# Nanobody replacements against a PACMAD clade expansin

The target is an expansin from the PACMAD clade of grasses.

Target sequence: MSSASADVVATSAPPPPSSAPAPPIGWLRAHATFYGGADASGTMGGACGYGNLYAQGYGSRTAALSTVLFNDGASCGQCYKIACDRKLEPTWCKPGVTVTVTATNFCPPNLELPDGGWCNSQRPHFDMAQPSWEKIGIASRGIIPVIYQRVPCVRRGGVRFMINGHDYFNLVLVTNVGGAGSIKSMDVKSSDSADWMPMARNWGANFHSMAYLSGKMLSFRVTITDGQTLVFTNVVPAGWTFGMTFASNLQFKSSP

Starting nanobody, numbered sequentially: QVQLQESGGGLVQAGGSLRLSCAASGTTSRIFAWGWYRQAPGKERELVAGISRGGDTNYADSVKGRFTISRDNAKNTVYLQMNSLKPEDTAVYYCAVLTLEDIGEKRFDTYWGQGTQVTVSS

Modelled complex:
């Protein structure tokens, strides 16, 4: 599992909470660093399990989340609008710009630091793909205060399912999810049964089933974290093999 | 590399019980699922029971209600409790694990134990 780090400013402690003006209504405070290089090539293989973010259509508008935001992977796929907080950082913030990012990775505490660093277990923090961070901050700084809000994800095309595993173990990665962006629950049904079988979150956006599913036509029932549910009937054709990806023609609405 | 050591097989009377153990060593952090398979003479190997990292289980129809798979995470050991044994359960029982060898490509490989004989006499 690949995780981002706050290595740009790993030796400095975050500032203590301040008496700065409250953020606008609906926005929350955090800090942002960047990783992955100028072309974001180092952001691949993150803890959400998406692998190559360009191949999956997520591009470079992505971020690794600190512990309190990541929720053990339940936040994978959800979208955040982020702005640099000019009231706290008048010099290193670009004015009037926001960026929307998808949560794709985990930013772990740095155990080499006494307090765990920017991504310690208590701080809300975004370690953004560098091109996305640079839309709102000036790169020589390395760390900026931000305000953020969770927003619906906008996706082109339908939800996609990639099936991995071996033998009796089926690991399904759900990508290109609109609406809340993150998955609450998932069920699978094979063509030879009328019964939905619940799947378990394995990690990130990967859900597994221990049922024997190889080669059978499959349907999925997916509920996202805003409560919307869609049924993807027979989205996986008979004769599938591990490693294949199947695109649906269905997508979640921006709100329930 | 994962190494597996099965134990607990033997001879038992019909209606009796046995508990198989499979201890894993090596790079066990990459194990995503454990399985018990069995192979009787002249027959194809079949999955008996499987358990995921998260504790989800699956059982062959022929053993449901009689066999229970479980894990002890601290010992990296999986167990198969076999109750109400029948002569048809006679086989070599193999422990197998699924490992995730490449997280980006999600490639899984299987490692097998050496097998342990279970013989159920009538």
């Amino acid at each position: 599992m690949s995780s981002a780090s706050a290595d740009v400013v790993a030796t400095s402690a975050p500032p203590p909470p301040s008496s700065a003006p409250a953020p606008p209504i609906g926005w929350l405070r955090a800090h942002a660093t960047f990783y992955g290089g100028a072309d974001a090539s180092g952001t691949m293989g993150g803890a959400c399990g998406y692998g190559n973010l360009y191949a999956q259509g997520y591009g470079s508008r992505t971020a690794a989340l600190s512990t309190v935001l990541f929720n053990d992977g339940a936040s994978c796929g959800q979208c955040y609008k982020i702005a640099c907080d000019r009231k706290l950082e008048p010099t290193w913030c670009k004015p009037g710009v926001t960026v929307t990012v998808t949560a794709t990775n985990f930013c772990p505490p740095n155990l080499e630091l006494p307090d765990g660093g920017w991504c310690n277990s208590q701080r809300p923090h975004f370690d953004m793909a560098q091109p996305s961070w640079e839309k709102i901050g000036i790169a020589s700084r390395g760390i900026i205060p931000v305000i953020y809000q969770r927003v619906p994800c906008v996706r082109r095309g339908g939800v996609r399912f990639m099936i991995n595993g071996h033998d009796y173990f089926n690991l399904v990665l759900v990508t290109n999810v609109g609406g809340a962006g993150s998955i609450k629950s998932m069920d699978v049904k094979s063509s030879d049964s009328a019964d939905w079988m619940p799947m378990a979150r394995n990690w990130g956006a990967n859900f597994h089933s221990m049922a024997y599913l190889s080669g059978k036509m499959l349907s999925f029932r997916v509920t996202i974290t805003d409560g919307q549910t869609l049924v993807f009937t027979n989205v996986v054709p008979a004769g599938w093999t591990f490693g294949m990806t199947f695109a649906s023609n269905l997508q979640f609405k921006s709100s329930p | 590399q994962v190494q597996l050591q099965e134990s607990g097989g033997g001879l038992v009377q019909a209606g009796g019980s046995l508990r198989l153990s499979c201890a894993a060593s090596g790079t066990t952090s990459r194990i995503f699922a454990w399985g018990w398979y069995r192979q009787a003479p002249g027959k194809e190997r079949e999955l008996v029971a499987g358990i995921s990292r998260g504790g989800d289980t699956n059982y062959a129809d022929s053993v449901k209600g009689r066999f229970t798979i479980s894990r002890d995470n601290a010992k990296n050991t999986v167990y198969l409790q076999m109750n109400s044994l029948k002569p048809e359960d006679t086989a070599v029982y193999y422990c197998a694990v699924l490992t995730l060898e490449d997280i980006g490509e999600k490639r899984f490989d299987t490692y097998w134990g050496q097998g342990t004989q279970v013989t159920v006499s009538s």

All structures and binding changes here are computed predictions, and none is measured.

## Step 1: Thr57Ser/Leu98Val/Phe108Met/Thr110Phe

This step looks at Thr57Ser in CDR2 with Leu98Val/Phe108Met/Thr110Phe in CDR3. The predicted call is reduced binding. In the starting binder, Leu98 and Phe108 both lie against target Phe169, and Thr110 hydrogen-bonds to target His166. The variant cannot be placed reliably, so its contacts are unknown and no single replacement can be blamed.

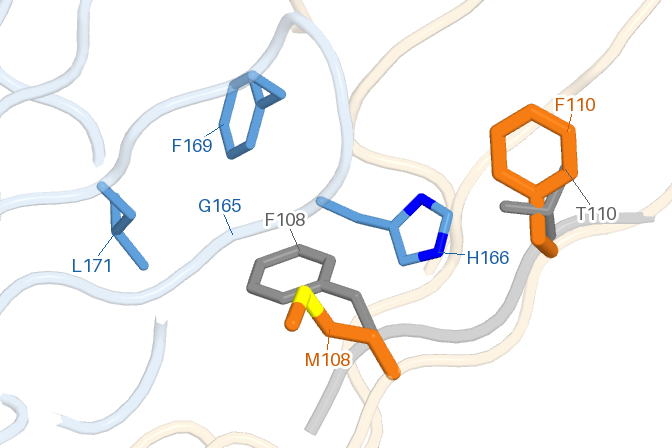
Phe108Met/Thr110Phe, overlaid on the earlier pose near target Gly165, His166, Phe169 and Leu171, with old side chains gray, new ones orange and target residues blue. Only one of the repeated predictions is pictured each time, with dashes for its possible hydrogen bonds; the text goes by what most predictions agree on, which may be fewer bonds.

## Step 2: Phe32Leu/Asn58Lys/Lys106Gln/Thr110Asp

When Phe32Leu/Asn58Lys/Lys106Gln/Thr110Asp is introduced into the baseline, predicted binding holds steady. In CDR1, Leu32 only grazes target Phe169, Asn202 and Trp203, where the larger ring rested. Binder Lys58 still touches target Met210 but loses the hydrogen bond to its backbone. Binder Gln106 and Asp110 preserve the hydrogen bonds to target Gly49 and His166, respectively, which may explain the tolerance. The starting design remains the baseline.

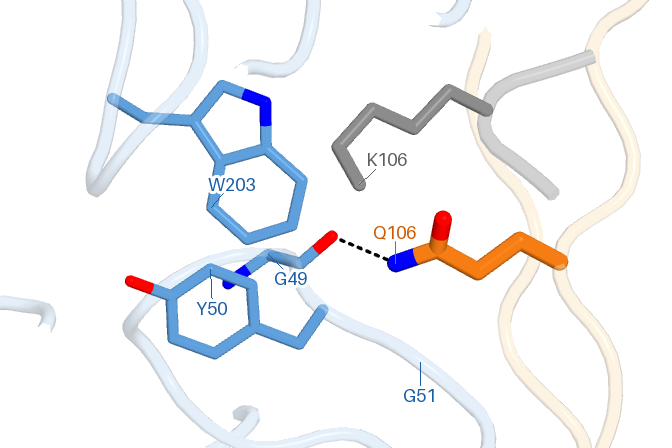
Lys106Gln near target Gly49, Tyr50, Gly51 and Trp203, with the old binder overlaid on the new pose.

## Step 3: Ala33Phe/Leu98Phe/Thr99Val/Gly104Val

Consider Ala33Phe/Leu98Phe/Thr99Val/Gly104Val. Relative to the baseline, predicted affinity is raised greatly. Binder Phe33 keeps target Phe169 and trades Tyr168 for Met210. Binder Phe98 spreads across target Asn164, Gly165, Phe169 and Leu171, giving up His166.

Where binder Gly104 hardly reached the target, Val104 meets its Met44 and Asn52 and forms a backbone-to-backbone hydrogen bond with the latter. Binder Val99 makes no lasting contact. Added nonpolar burial and a new CDR3 anchor are plausible causes, though their shares cannot be separated. All four replacements carry forward.

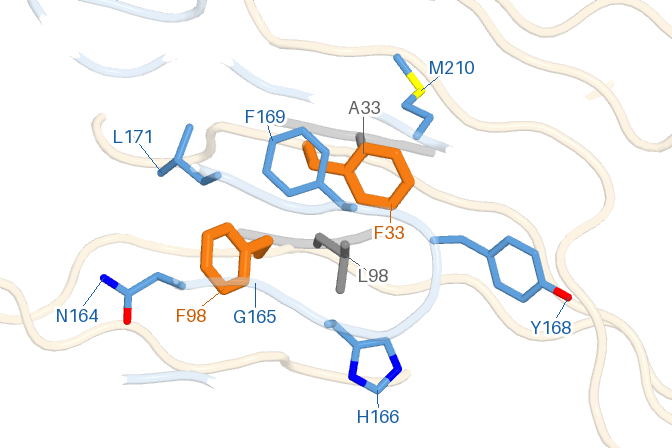
Leu98Phe and Ala33Phe near target Asn164, Gly165, Tyr168, Phe169, Leu171 and Met210.

## Step 4: Ile103Pro/Lys106Leu/Thr110Phe

Next comes Ile103Pro/Lys106Leu/Thr110Phe, all in CDR3, and the prediction is enhanced binding. Binder Leu106 gives up the lysine's hydrogen bond to the backbone of target Tyr50 and nestles against Tyr50, Gly51 and Met162. This fairly nonpolar site may suit an uncharged side chain.

Binder Pro103 touches less of the target than isoleucine did, though it could stiffen the loop. Binder Phe110 rests on target His166, as threonine did. The three join the baseline together.

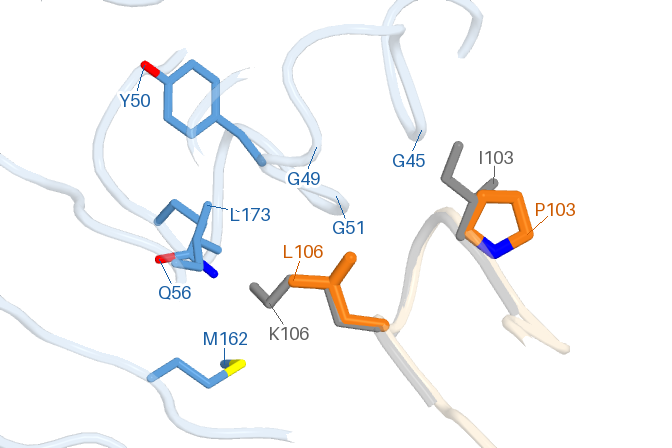
Lys106Leu and Ile103Pro near target Gly45, Tyr50, Gly51, Met162 and Leu173.

## Step 5: Arg53Tyr/Phe98Leu/Phe110Leu

With Arg53Tyr/Phe98Leu/Phe110Leu in the baseline, modelled binding stays about level. Binder Arg53 only brushed target Asn202, and Tyr53 finds no steady partner. Binder Leu98 loses target Asn164 but retains Gly165 and Phe169, while binder Leu110 still covers target His166. Neither CDR3 position appears to require an aromatic ring here. The baseline is unchanged.

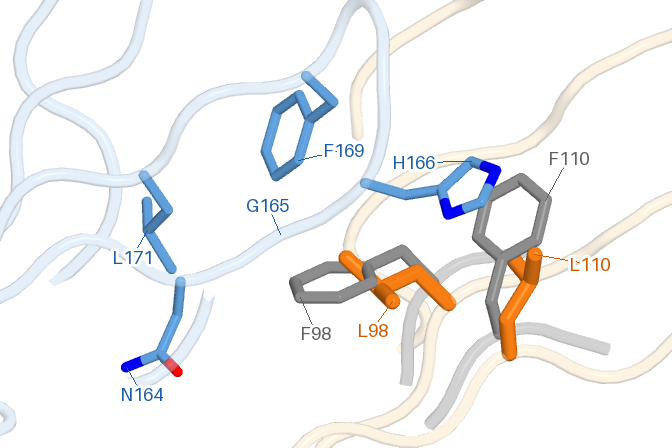
Phe98Leu and Phe110Leu near target Asn164, Gly165, His166, Phe169 and Leu171.

## Step 6: Leu100Trp/Phe110Met

Take Leu100Trp/Phe110Met. Predicted affinity is lowered. Binder Trp100 keeps the leucine's contact with target Trp203 and adds Gly49, and binder Met110 stays on target His166. Elsewhere, binder Phe98 slips off target Asn164. These contacts do not readily explain the decline, although a bulky indole might disturb the loop. Neither replacement is kept.

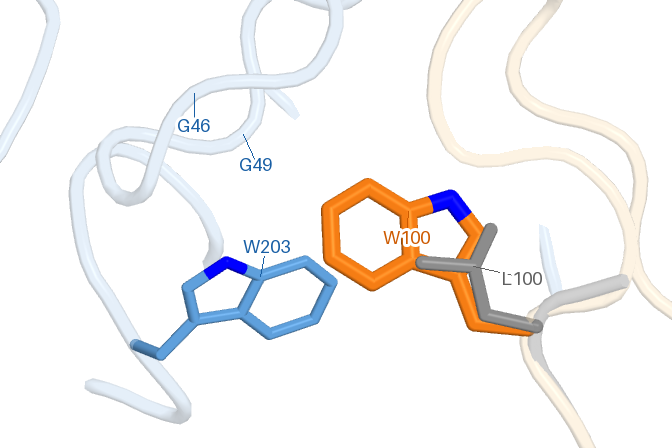
Leu100Trp near target Gly46, Gly49 and Trp203.

## Step 7: Ser52Lys/Leu106Ala

The pair here is Ser52Lys/Leu106Ala, and the computed result is sharply reduced binding. Binder Ala106 is too short to cover target Tyr50 and Gly51 and only skims Met162 and Asn164. Nearby, binder Val104 loses its packing against target Asn52.

In CDR2, Lys52 presses on target His208 and Met210, which serine merely grazed, and the hydrogen bond from binder Asp56 to His208 disappears. An underfilled site at binder position 106 is a plausible cause, but the lysine may contribute. The baseline stands.

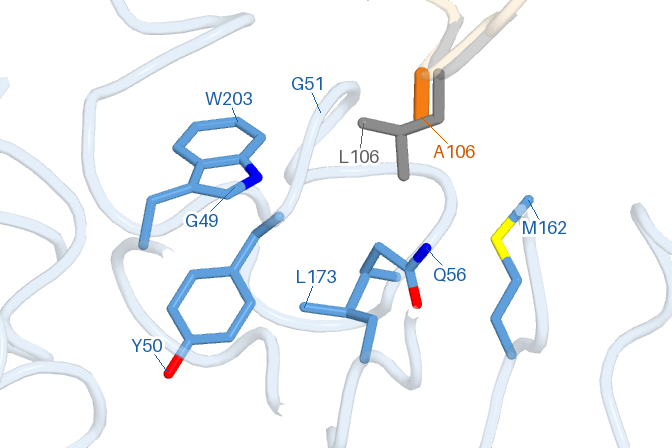
Leu106Ala near target Tyr50, Gly51, Met162, Leu173 and Trp203.

## Step 8: Phe33Thr/Phe98Ser

When Phe33Thr/Phe98Ser enters the baseline, predicted binding declines steeply. Binder Thr33 retains target Phe169 but loses Met210. Binder Ser98 exchanges all its packing on target Asn164, Gly165 and Phe169 for a hydrogen bond to His166. Framework Tyr37 also loses its bond to the backbone of target Asp167. Small polar side chains probably leave the nonpolar surface around target Phe169 poorly covered. Both are discarded.

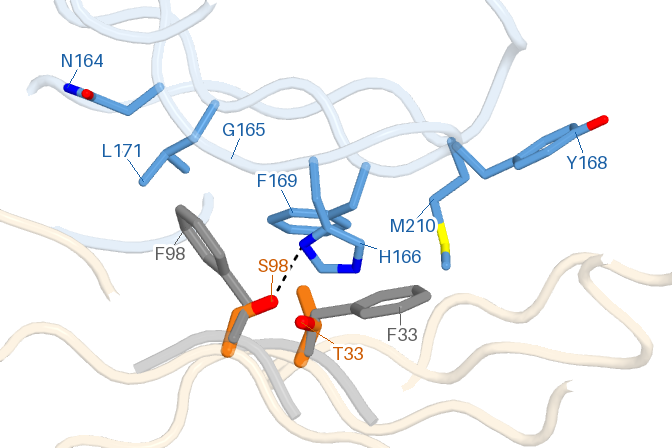
Phe98Ser and Phe33Thr near target Asn164, Gly165, His166, Phe169 and Met210.

## Step 9: Ser52Ile/Leu106Ile

Consider Ser52Ile/Leu106Ile. Expected affinity is neither raised nor lowered. Binder Ile106 meets target Tyr50, Gly51 and Met162, just as leucine does. Binder Ile52 adds firmer contact with target Phe169, His208 and Met210, while binder Asp56 again loses its bond to His208. That loss alone therefore seems unlikely to account for step 7. The baseline is retained.

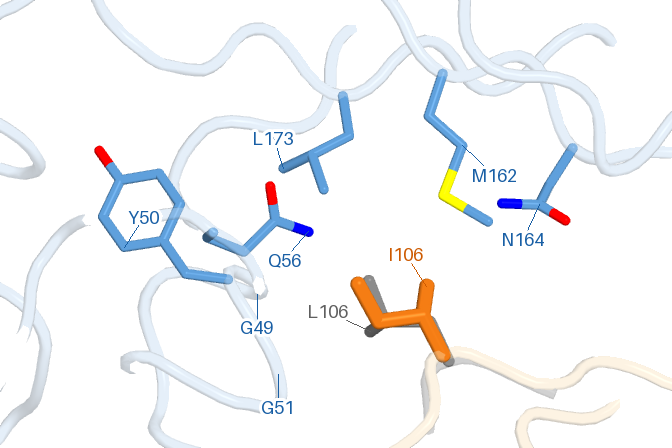
Leu106Ile near target Tyr50, Gly51, Met162 and Leu173.

## Step 10: Phe98His/Val104Phe/Leu106Tyr

This step tries Phe98His/Val104Phe/Leu106Tyr, for which the prediction is much weaker binding. Binder His98 puts a more polar ring against target Gly165 and Phe169 and loses Asn164. Binder Phe104 keeps the backbone bond to target Asn52 but no longer packs against it.

Binder Tyr106 leaves target Tyr50 and Gly51, reaching toward Leu173 and Trp203 and hydrogen-bonding to Asn206. Its wider reach does not rescue the variant, perhaps because the large rings displace the loop or histidine suits its nonpolar site poorly. None is carried forward.

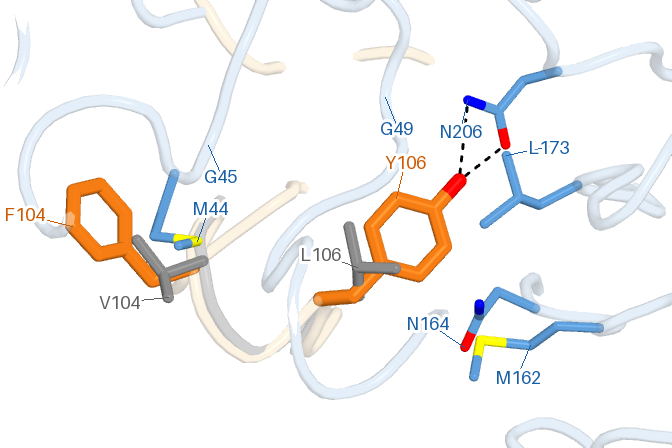
Leu106Tyr and Val104Phe near target Met44, Gly49, Met162, Leu173 and Asn206.

## Step 11: Gly50Lys/Asn58Gln/Phe110Leu

On adding Gly50Lys/Asn58Gln/Phe110Leu to the baseline, modelled binding declines. Binder Gly50 scarcely touched the target, whereas Lys50 lies against its Tyr168 and Met210 and hydrogen-bonds to the Asp167 backbone. Binder Tyr37 loses its own bond there. Binder Gln58 gains target Tyr168 but drops the bond to the Met210 backbone.

Binder Leu110 stays on target His166 and was tolerated in step 5, so suspicion falls on CDR2, possibly on a crowded, partly buried lysine. The baseline does not change.

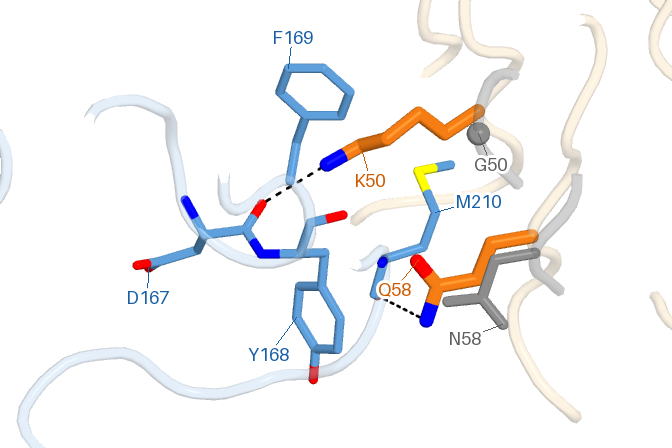
Gly50Lys and Asn58Gln near target Asp167, Tyr168, Phe169 and Met210.

## Step 12: Phe32Ile/Phe33Ala

Take Phe32Ile/Phe33Ala in CDR1. Predicted affinity is essentially unchanged. Binder Ile32 keeps target Phe169 and Trp203, adds Leu171 and makes a backbone hydrogen bond to Asn202. Binder Ala33 loses target Met210, while binder Ser52 gains a bond to target His208.

Such gains may offset the missing ring. Still, the binder can do without Phe33 here, which points to Ser98 as the likelier problem in step 8. The baseline keeps both phenylalanines.

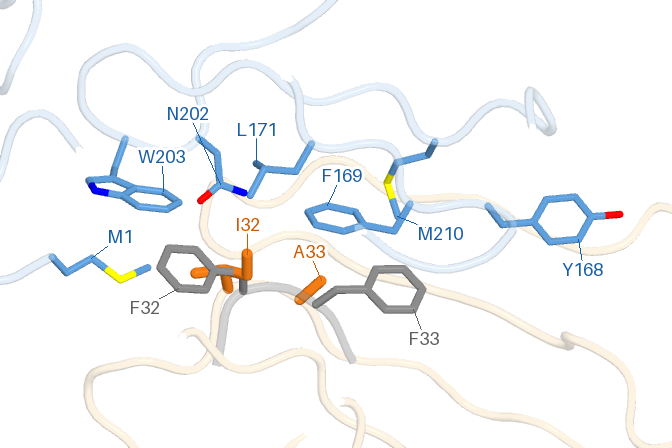
Phe32Ile and Phe33Ala near target Phe169, Leu171, Asn202, Trp203 and Met210.

## Step 13: Pro103Leu/Glu105Met/Leu106Asn/Phe110Leu

For Pro103Leu/Glu105Met/Leu106Asn/Phe110Leu, the predicted call is reduced binding. Binder Asn106 hydrogen-bonds to the backbone of target Gly49 and keeps Met162, but abandons Tyr50 and Gly51. Binder Leu103 gains target Met1, Ser2 and Gly45. Binder Met105 loses the glutamate's faint contact with target Asn52, and binder Leu110 remains on target His166. Lost nonpolar packing, a looser loop without proline, or both could be responsible. The set is dropped.

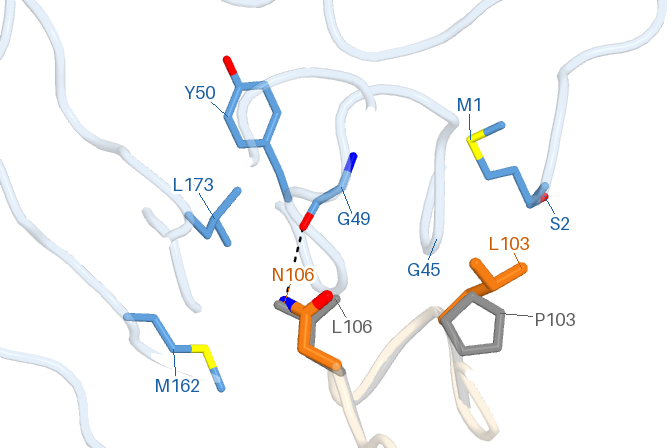
Leu106Asn and Pro103Leu near target Met1, Ser2, Gly45, Gly49, Tyr50 and Met162.

## Step 14: Arg53Asn/Gly54Ile

When Arg53Asn/Gly54Ile is introduced into CDR2, predicted binding improves. Binder Asn53 turns the arginine's glancing contact with target Asn202 into a hydrogen bond, a natural pairing of amides. Binder Ile54 lies against target His208, where glycine made no steady contact. Binder Phe32 also settles onto target Leu171 and Asn202. Either replacement may drive the gain, and both are kept.

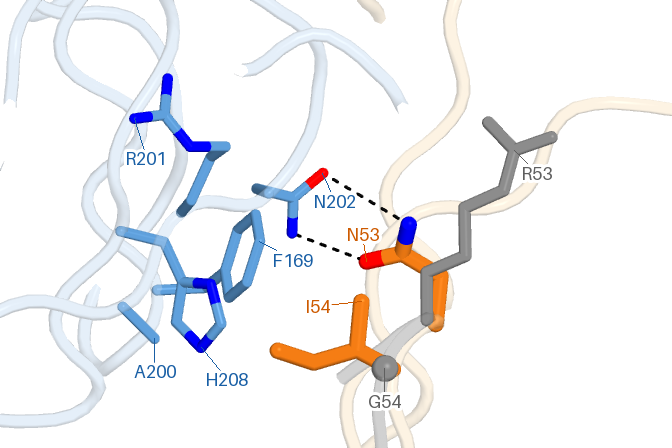
Gly54Ile and Arg53Asn near target Phe169, Ala200, Arg201, Asn202 and His208.

## The best design

The best design combines steps 3, 4 and 14. It has a confidently modelled interface and is predicted to bind far better than the start.

Final sequence: QVQLQESGGGLVQAGGSLRLSCAASGTTSRIFFWGWYRQAPGKERELVAGISNIGDTNYADSVKGRFTISRDNAKNTVYLQMNSLKPEDTAVYYCAVFVLEDPVELRFDFYWGQGTQVTVSS

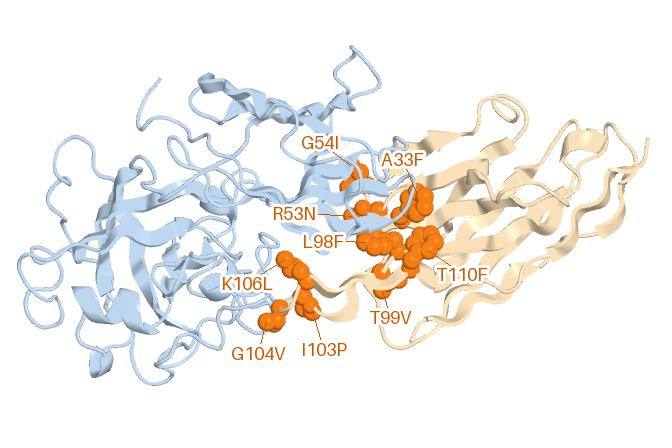
The final complex, with the target pale blue, the binder pale orange and side chains that differ from the start as orange spheres.

## What this target wants

The predictions favor nonpolar cover around target Phe169, Leu171 and Trp203, supplied by binder positions 32, 33, 98, 100 and 108. Phenylalanine or leucine suits position 98, while 33 is more forgiving. Along CDR3, they favor Val104 against target Met44 and Asn52, following Pro103, and leucine or isoleucine at 106 against target Tyr50, Gly51 and Met162. Phenylalanine or leucine at binder position 110 serves for target His166.

In CDR2, the favored pairing is Asn53 bonded to target Asn202 with Ile54 on target His208. Binder Tyr37, Asp56 and Asn58 add hydrogen bonds, though each was lost in some variant at little predicted cost.

The predictions disfavor variants with serine or histidine at binder position 98, alanine, asparagine or tyrosine at 106, bulky rings at 100 or 104, and lysine at 50 or 52. Each came with other replacements, so these warnings remain inferences.